# Mutations in a minibinder against a DUF4843 domain-containing protein

The target is a DUF4843 domain-containing protein from Odoribacteraceae.

Target sequence: MKKFIYIIWAFCIGLQGCEQDPEYEYDEVNRIYFQYEVQNSLGNKVSIDSVVFSFGKLPEAVVADTAKIVIQLMGNVSEQPRKYRVKVLEKGKQLSGVTTMVEGEDYAPIAEEQVFGANRFQDTLRILVYRSNLSTSLRNPESKTLMLTLEEGGDFQLGINVGHEMKLSVNNILFPPAWWEKNETQLGFYHPKKWRKLIEWDPIFAVEDAFIGTGVDMQKKSGMLNDWLNKNIIIDDETGMRITKTGLVEI

Starting binder: MSDKELSERFSEKLRELLDVADNQISERDAKRLRILSVKFAYFVKLGDKEKAKKVARKLLMNLYRVQMKVYQNEEAAEIVREMFDVLDEFLRSS

Here is the predicted structure of the unmutated complex.
């Protein structure tokens, strides 16, 4: 409920059995902010200043996808859609292996006016991101970033003190899963294309934890993987060398 | 570079890495890298190329874990890249 008659009360409005004029109104403020707190794997709340999207596990044929940034509401849900504003900030890179995303090359233009849907306490800012300029190198990892800010001028005020800015970080990196090392005798040396192939055959392989599950026949799957490497010329994009079970070899 | 020079270079870079990235590398990862580095140098000294290559591959896997945590720290990331170069050269050698 949105009312702009500014009568500020130092107490709970109308809740203590007070007989007050029914024309009395209380000012409501609806605020939006980027989700800046999440729960970690231990159930503890942690602050975040970035959202990460990775193409690493996605099939090579996927050339674009949607990054999703959560927008949260503090205030009342509305039965009507409402507008909010977002802007891209121009900030230089400050870190090794991190560059700024370029509009049109790395992401599709973002409308400054966005819709916050009806009947919800949160919504999603959707950003179409592109894969082609993202390095797959594990030796020289790269991410590209986009700094976003919420602005006044829509149907909302901004959150108090926090949640005004959010960084989108995008990469095409696939570091080895924790279970690879203990299966190295069967799988051979780690390469992202080898892991992506296993995921293509069975999504259970997308697990990153130290244990992949008892139902996985690693001997069979590693055999299939090594047969695939032998029957095909699979190239490491960084070096141009052929990927084999045990390493890279020159063609 | 000779195998001996590669193993000495690796040990030198590991010490540098742990100096500049002490707070980014877990005690467990640091200990594992130190142990594997000593084993690498040992098998190189013995001329046991097969065992040295086996240890070098284990070093690579542990370096990936470290790079995942340090790559945005330019000083540490450069050291890790130099360590990858050493291992890559050694593994390509006969």

All structures here are predicted, and each binding outcome comes from scoring the modelled interface, not from measurement.

## K58->R

Binder K58, on helix 3, has no steady contact with the target. The mutation is predicted to be harmless. Arginine only grazes target E181 and E184, probably too loosely to matter, and the starting binder remains the working design.

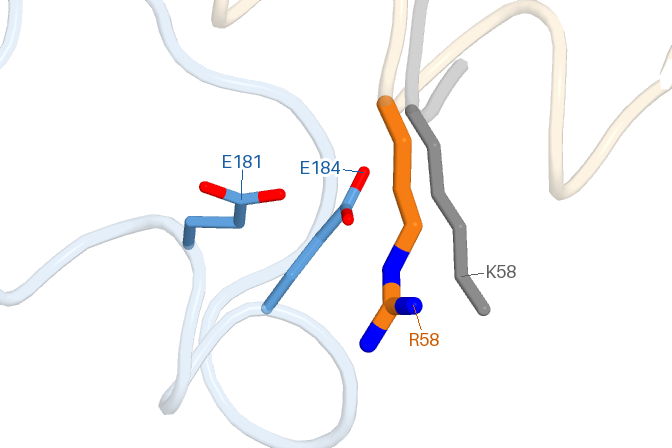
K58->R beside target E181 and E184, with the old side chain gray, the new one orange and target residues blue. Only one of the repeated predictions is pictured each time, with dashes for its possible hydrogen bonds; a bond that most other predictions lack is treated as absent in the text.

## K53->R

Binder K53, on the same helix, also lacks a lasting contact. This variant is predicted to bind about as well. Arginine keeps the charge and finds no partner either, and it is not retained.

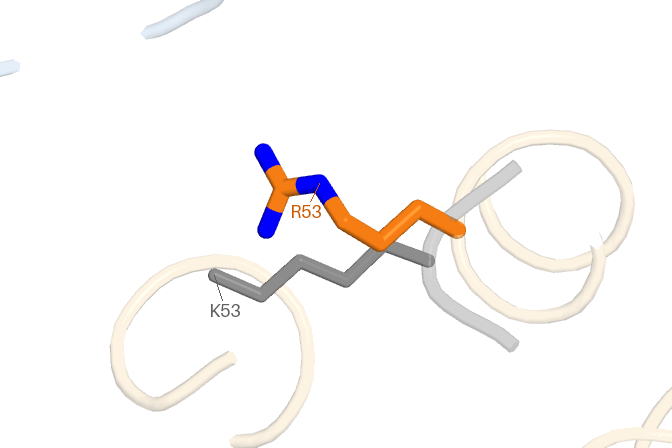
K53->R, with no target residue near enough to draw.

## R65->K, Y71->R and E74->Q

Binder R65 forms a salt bridge with target E181. Y71, in the loop after helix 3, rests against target P141 and makes a backbone hydrogen bond to S96, which binder E74 also touches. The variant is a predicted loss and is dropped. K65 and Q74 make no steady contacts, and R71 merely brushes the target. New packing around target F189 apparently cannot compensate, though no single mutation can be blamed.

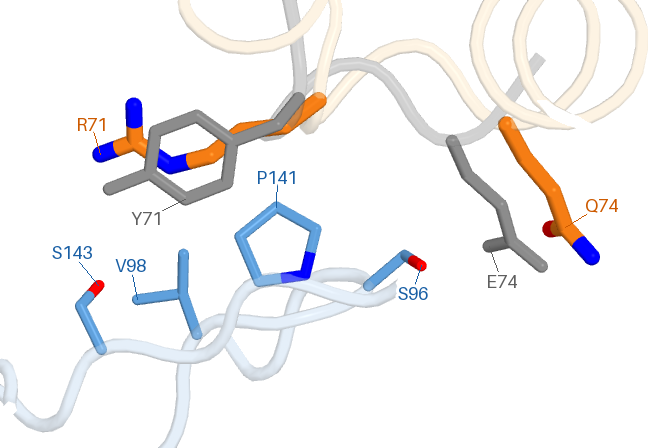
Y71->R and E74->Q with target S96, V98, P141 and S143.

## M68->H

Binder M68, on helix 3, lies against target F175. Histidine is predicted to be harmful, so methionine stays. The contact survives, but a rigid, polar ring may suit the phenylalanine less well than a flexible, nonpolar chain.

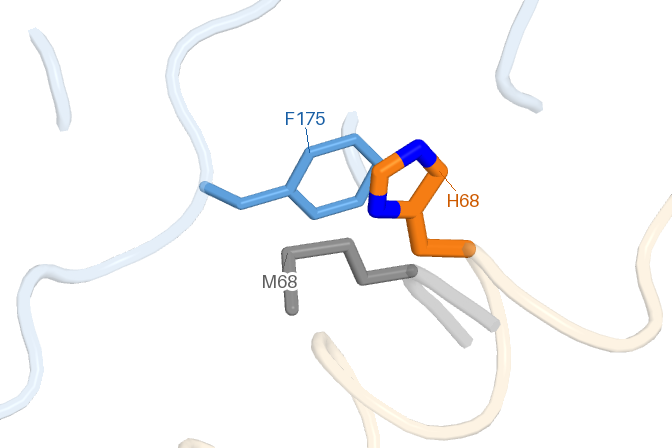
M68->H beside target F175.

## Y71->A

This mutation removes the binder ring that meets target P141, at the residue whose backbone bonds to target S96. It is predicted to destabilize the complex severely and is discarded. The binder can no longer be placed reliably. Alanine could still make the backbone bond, so the missing ring is the likely cause.

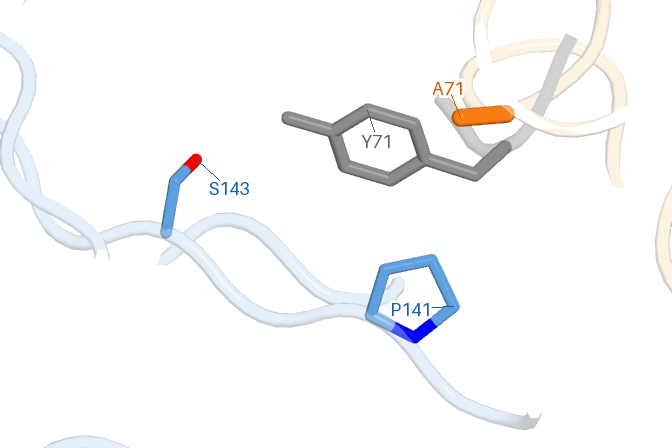
Y71->A with target P141 and S143.

## Q72->T, R81->Y and F84->D

Binder Q72 touches target V98. On helix 4, R81 and F84 both lean on target R139, and R81 hydrogen-bonds to N140. The result is a large predicted loss, and the working design stands. No dependable binding arrangement emerges. Disrupted packing around target R139 is a plausible reason, but the three effects cannot be separated.

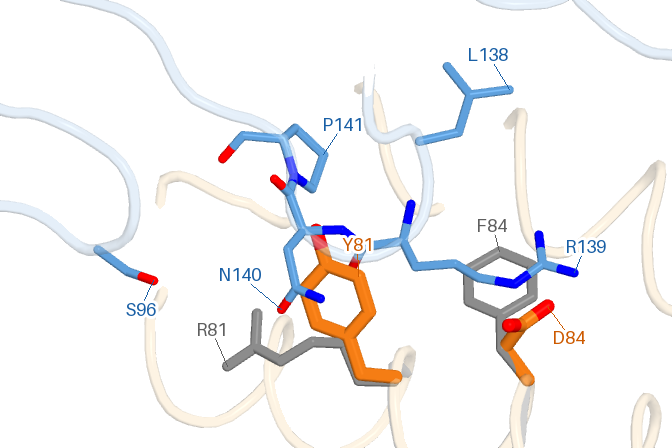
R81->Y and F84->D laid onto the earlier pose, with target S96, L138, R139, N140 and P141.

## Q72->F

Here only the binder loop residue touching target V98 changes. Phenylalanine is predicted to be harmless and is not adopted. It meets target L95 instead and makes a backbone hydrogen bond with S96, seemingly an even trade.

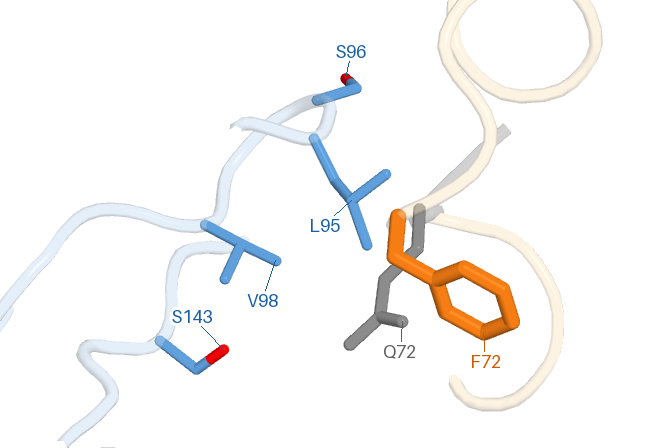
Q72->F with target L95, S96, V98 and S143.

## L60->I

Binder L60, on helix 3, just reaches target R139. The variant is superior by the score and becomes the working design. Isoleucine makes the same faint contact, so the contacts do not explain the result.

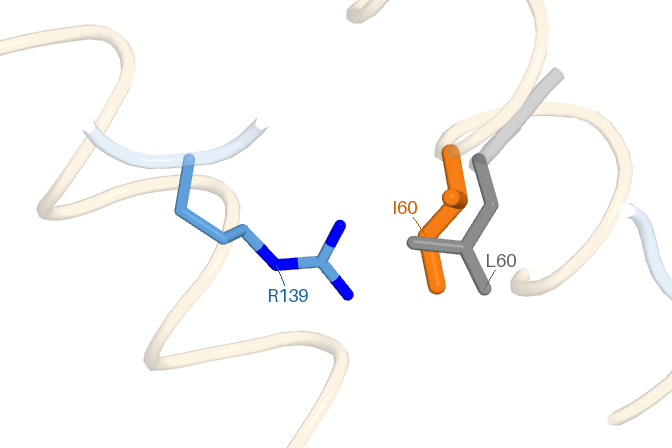
L60->I beside target R139.

## K58->R alongside I60

In the new working design, binder K58 brushes target E181. Arginine brings no predicted change, and lysine stays. The contact remains marginal, with no salt bridge.

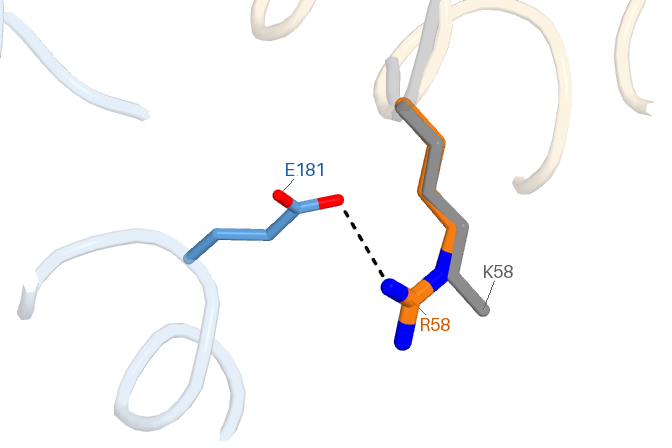
K58->R beside target E181.

## Y64->D

Binder Y64, on helix 3, nestles against target L138, R139 and P176 and hydrogen-bonds to R139. The variant is predicted to bind far worse and is dropped. Its position on the target becomes uncertain. Aspartate could in principle pair with the arginine, but it probably leaves a hole and puts charge against nonpolar groups.

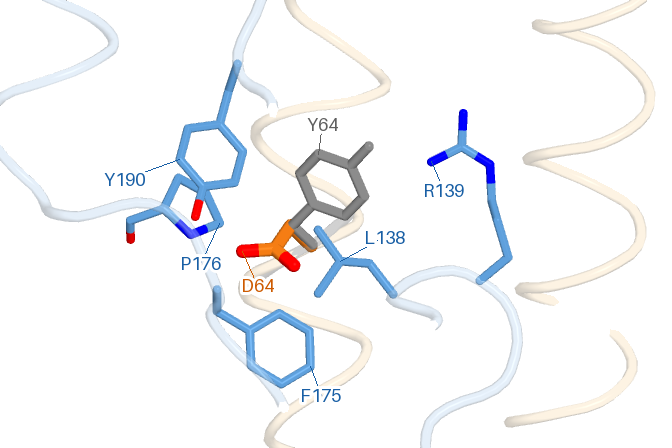
Y64->D laid onto the earlier pose, with target L138, R139, F175, P176 and Y190.

## F84->G

Binder F84 lies against target R139. Glycine is predicted to be very harmful, so phenylalanine stays. The model finds no convincing placement for the binder. Aromatic rings pack well against arginine, and glycine removes that surface while possibly weakening helix 4.

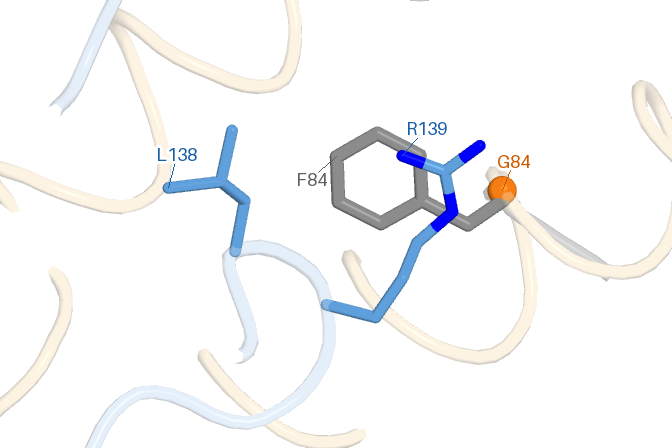
F84->G laid onto the earlier pose, with target L138 and R139.

## R57->A

Binder R57, on helix 3, makes glancing contact with target E184 and T246. The mutation is predicted to stabilize the complex and joins the working design. The binder shifts, bringing A57 and M61 against target F189, while M61 leaves target P176, W180 and E181. Binder R28 gains a salt bridge with target E181. Removing a long, charged side chain probably lets the helix settle against the aromatic ring.

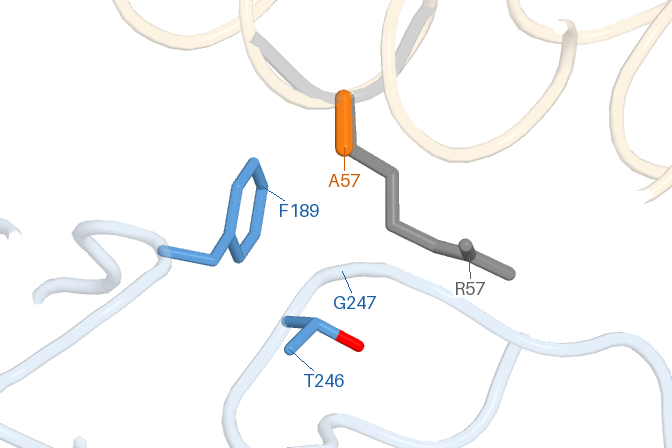
R57->A with target F189, T246 and G247, the old binder laid onto the new pose.

## L91->R

Binder L91, on helix 4, touches target M241. The variant is level by the score and is not kept. Arginine preserves that contact and adds a salt bridge with target E250 and a hydrogen bond to the T239 backbone. It also approaches target R139, where repulsion may cancel the benefit.

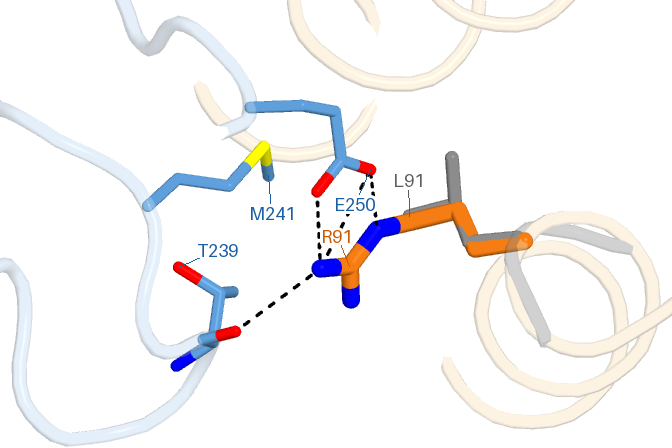
L91->R with target T239, M241 and E250, the old binder laid onto the new pose.

## A77->S

Binder A77, on helix 4, skims target S96. Serine is predicted to be harmless, and the working design is unchanged. The contact stays slight, and a new hydrogen bond from binder Y71 to target S143 brings no evident benefit.

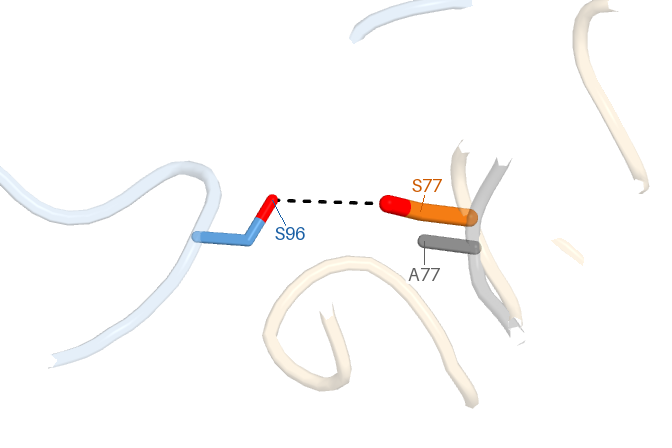
A77->S beside target S96.

## R28->K, K53->R and K58->R

Binder R28, on helix 2, pairs with target E181. K53 has no steady partner, and K58 grazes target E184. Together the mutations give a predicted gain, and all three are carried forward. K28 gives up its salt bridge, R53 remains unpartnered, and R58 forms a bridge with target E184. Binder Y71 also bonds to target S143, and D88 meets target M241. The shift that accompanied A57 may have put position 58 within reach of the glutamate, but no variant isolates this.

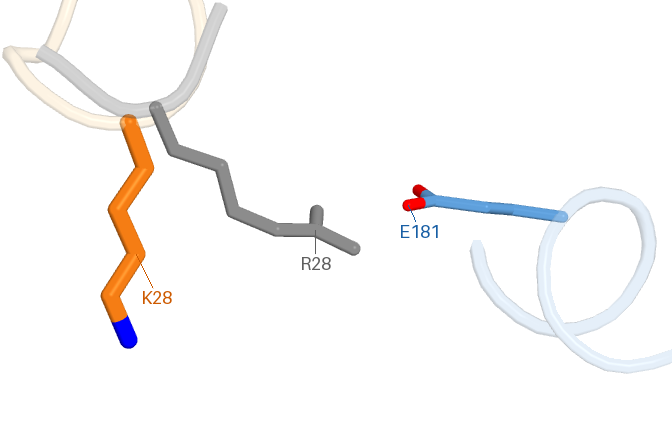
R28->K beside target E181.

## D88->S

Binder D88, on helix 4, forms a salt bridge with target R139 and touches M241. The variant is predicted to bind worse and is dropped. Serine scarcely reaches the arginine, and the binder shifts, pulling A57 and I60 off target F189. Salt bridges form elsewhere, but the lost charge pair probably helped hold the binder in register.

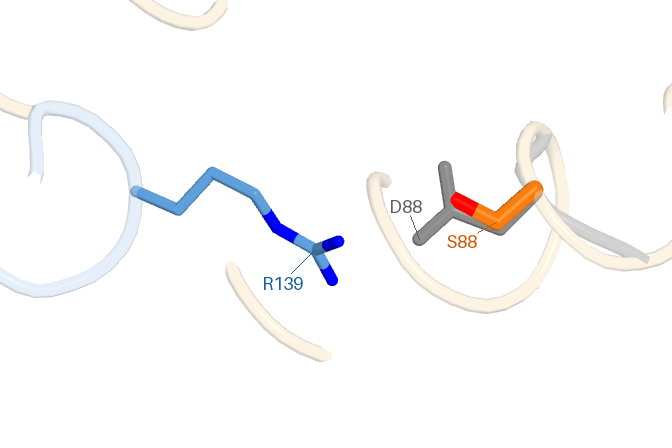
D88->S beside target R139, the old binder laid onto the new pose.

## R65->M, M68->V and F84->Q

Binder R65 now rests against target P176, M68 against F175 and F84 against R139. The variant is inferior by the score and is not retained. V68 and Q84 keep their partners, while M65 meets target Y190. Again the binder shifts and A57 and I60 leave target F189. Smaller side chains may fill the interface less well, though their individual effects are unknown.

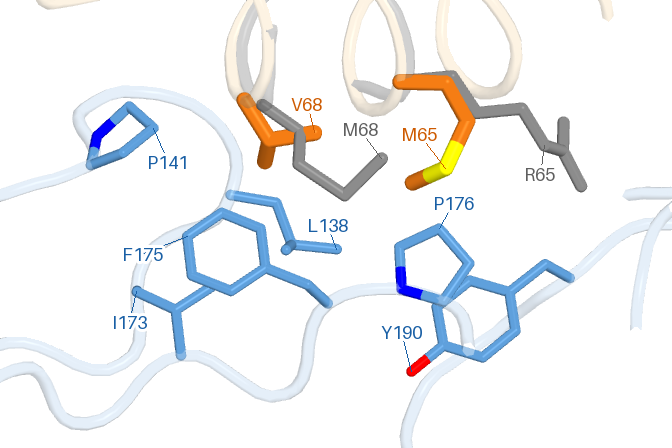
R65->M and M68->V with target L138, P141, I173, F175, P176 and Y190, the old binder laid onto the new pose.

## The final design and what the predictions favor

The best design carries R28->K, K53->R, R57->A, K58->R and L60->I. It is predicted to bind far better than the starting binder, with a confidently modelled interface.

Final binder: MSDKELSERFSEKLRELLDVADNQISEKDAKRLRILSVKFAYFVKLGDKEKARKVAARLIMNLYRVQMKVYQNEEAAEIVREMFDVLDEFLRSS

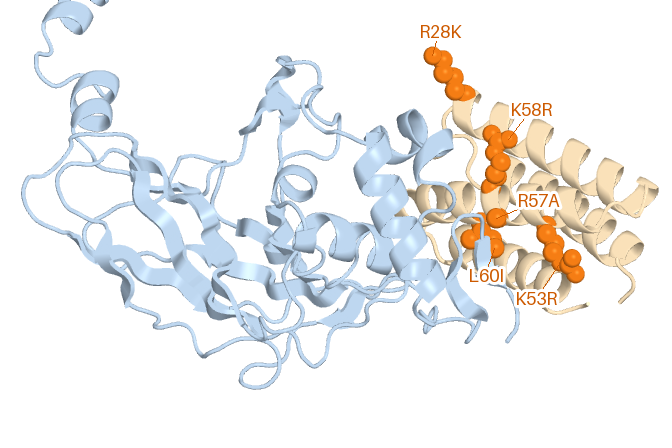
The final complex, with the target pale blue, the binder pale orange and side chains that differ from the start as orange spheres.

The predictions favor three aromatic anchors on the binder: Y64 against target L138, P176 and Y190, Y71 against P141, and F84 against R139. Replacing any one with the small residue tried there gives a large predicted loss, although other aromatics are untested.

Around these anchors, they favor methionine over histidine at binder position 68, facing target F175, and a small side chain at 57, where A57, I60 and M61 cover target F189. Charges are best placed in complementary pairs: binder D88 with target R139, and, on less direct evidence, binder R32 and R58 with target E181 and E184.

Binder positions 53, 72, 77 and 91 tolerate the single mutations tried, and extra contacts alone do not guarantee a predicted gain. The changes to avoid are shrinking the aromatic anchors, removing the charge at 88 and, more tentatively, crowding target R139 with positive charge or moving helix 3 off target F189.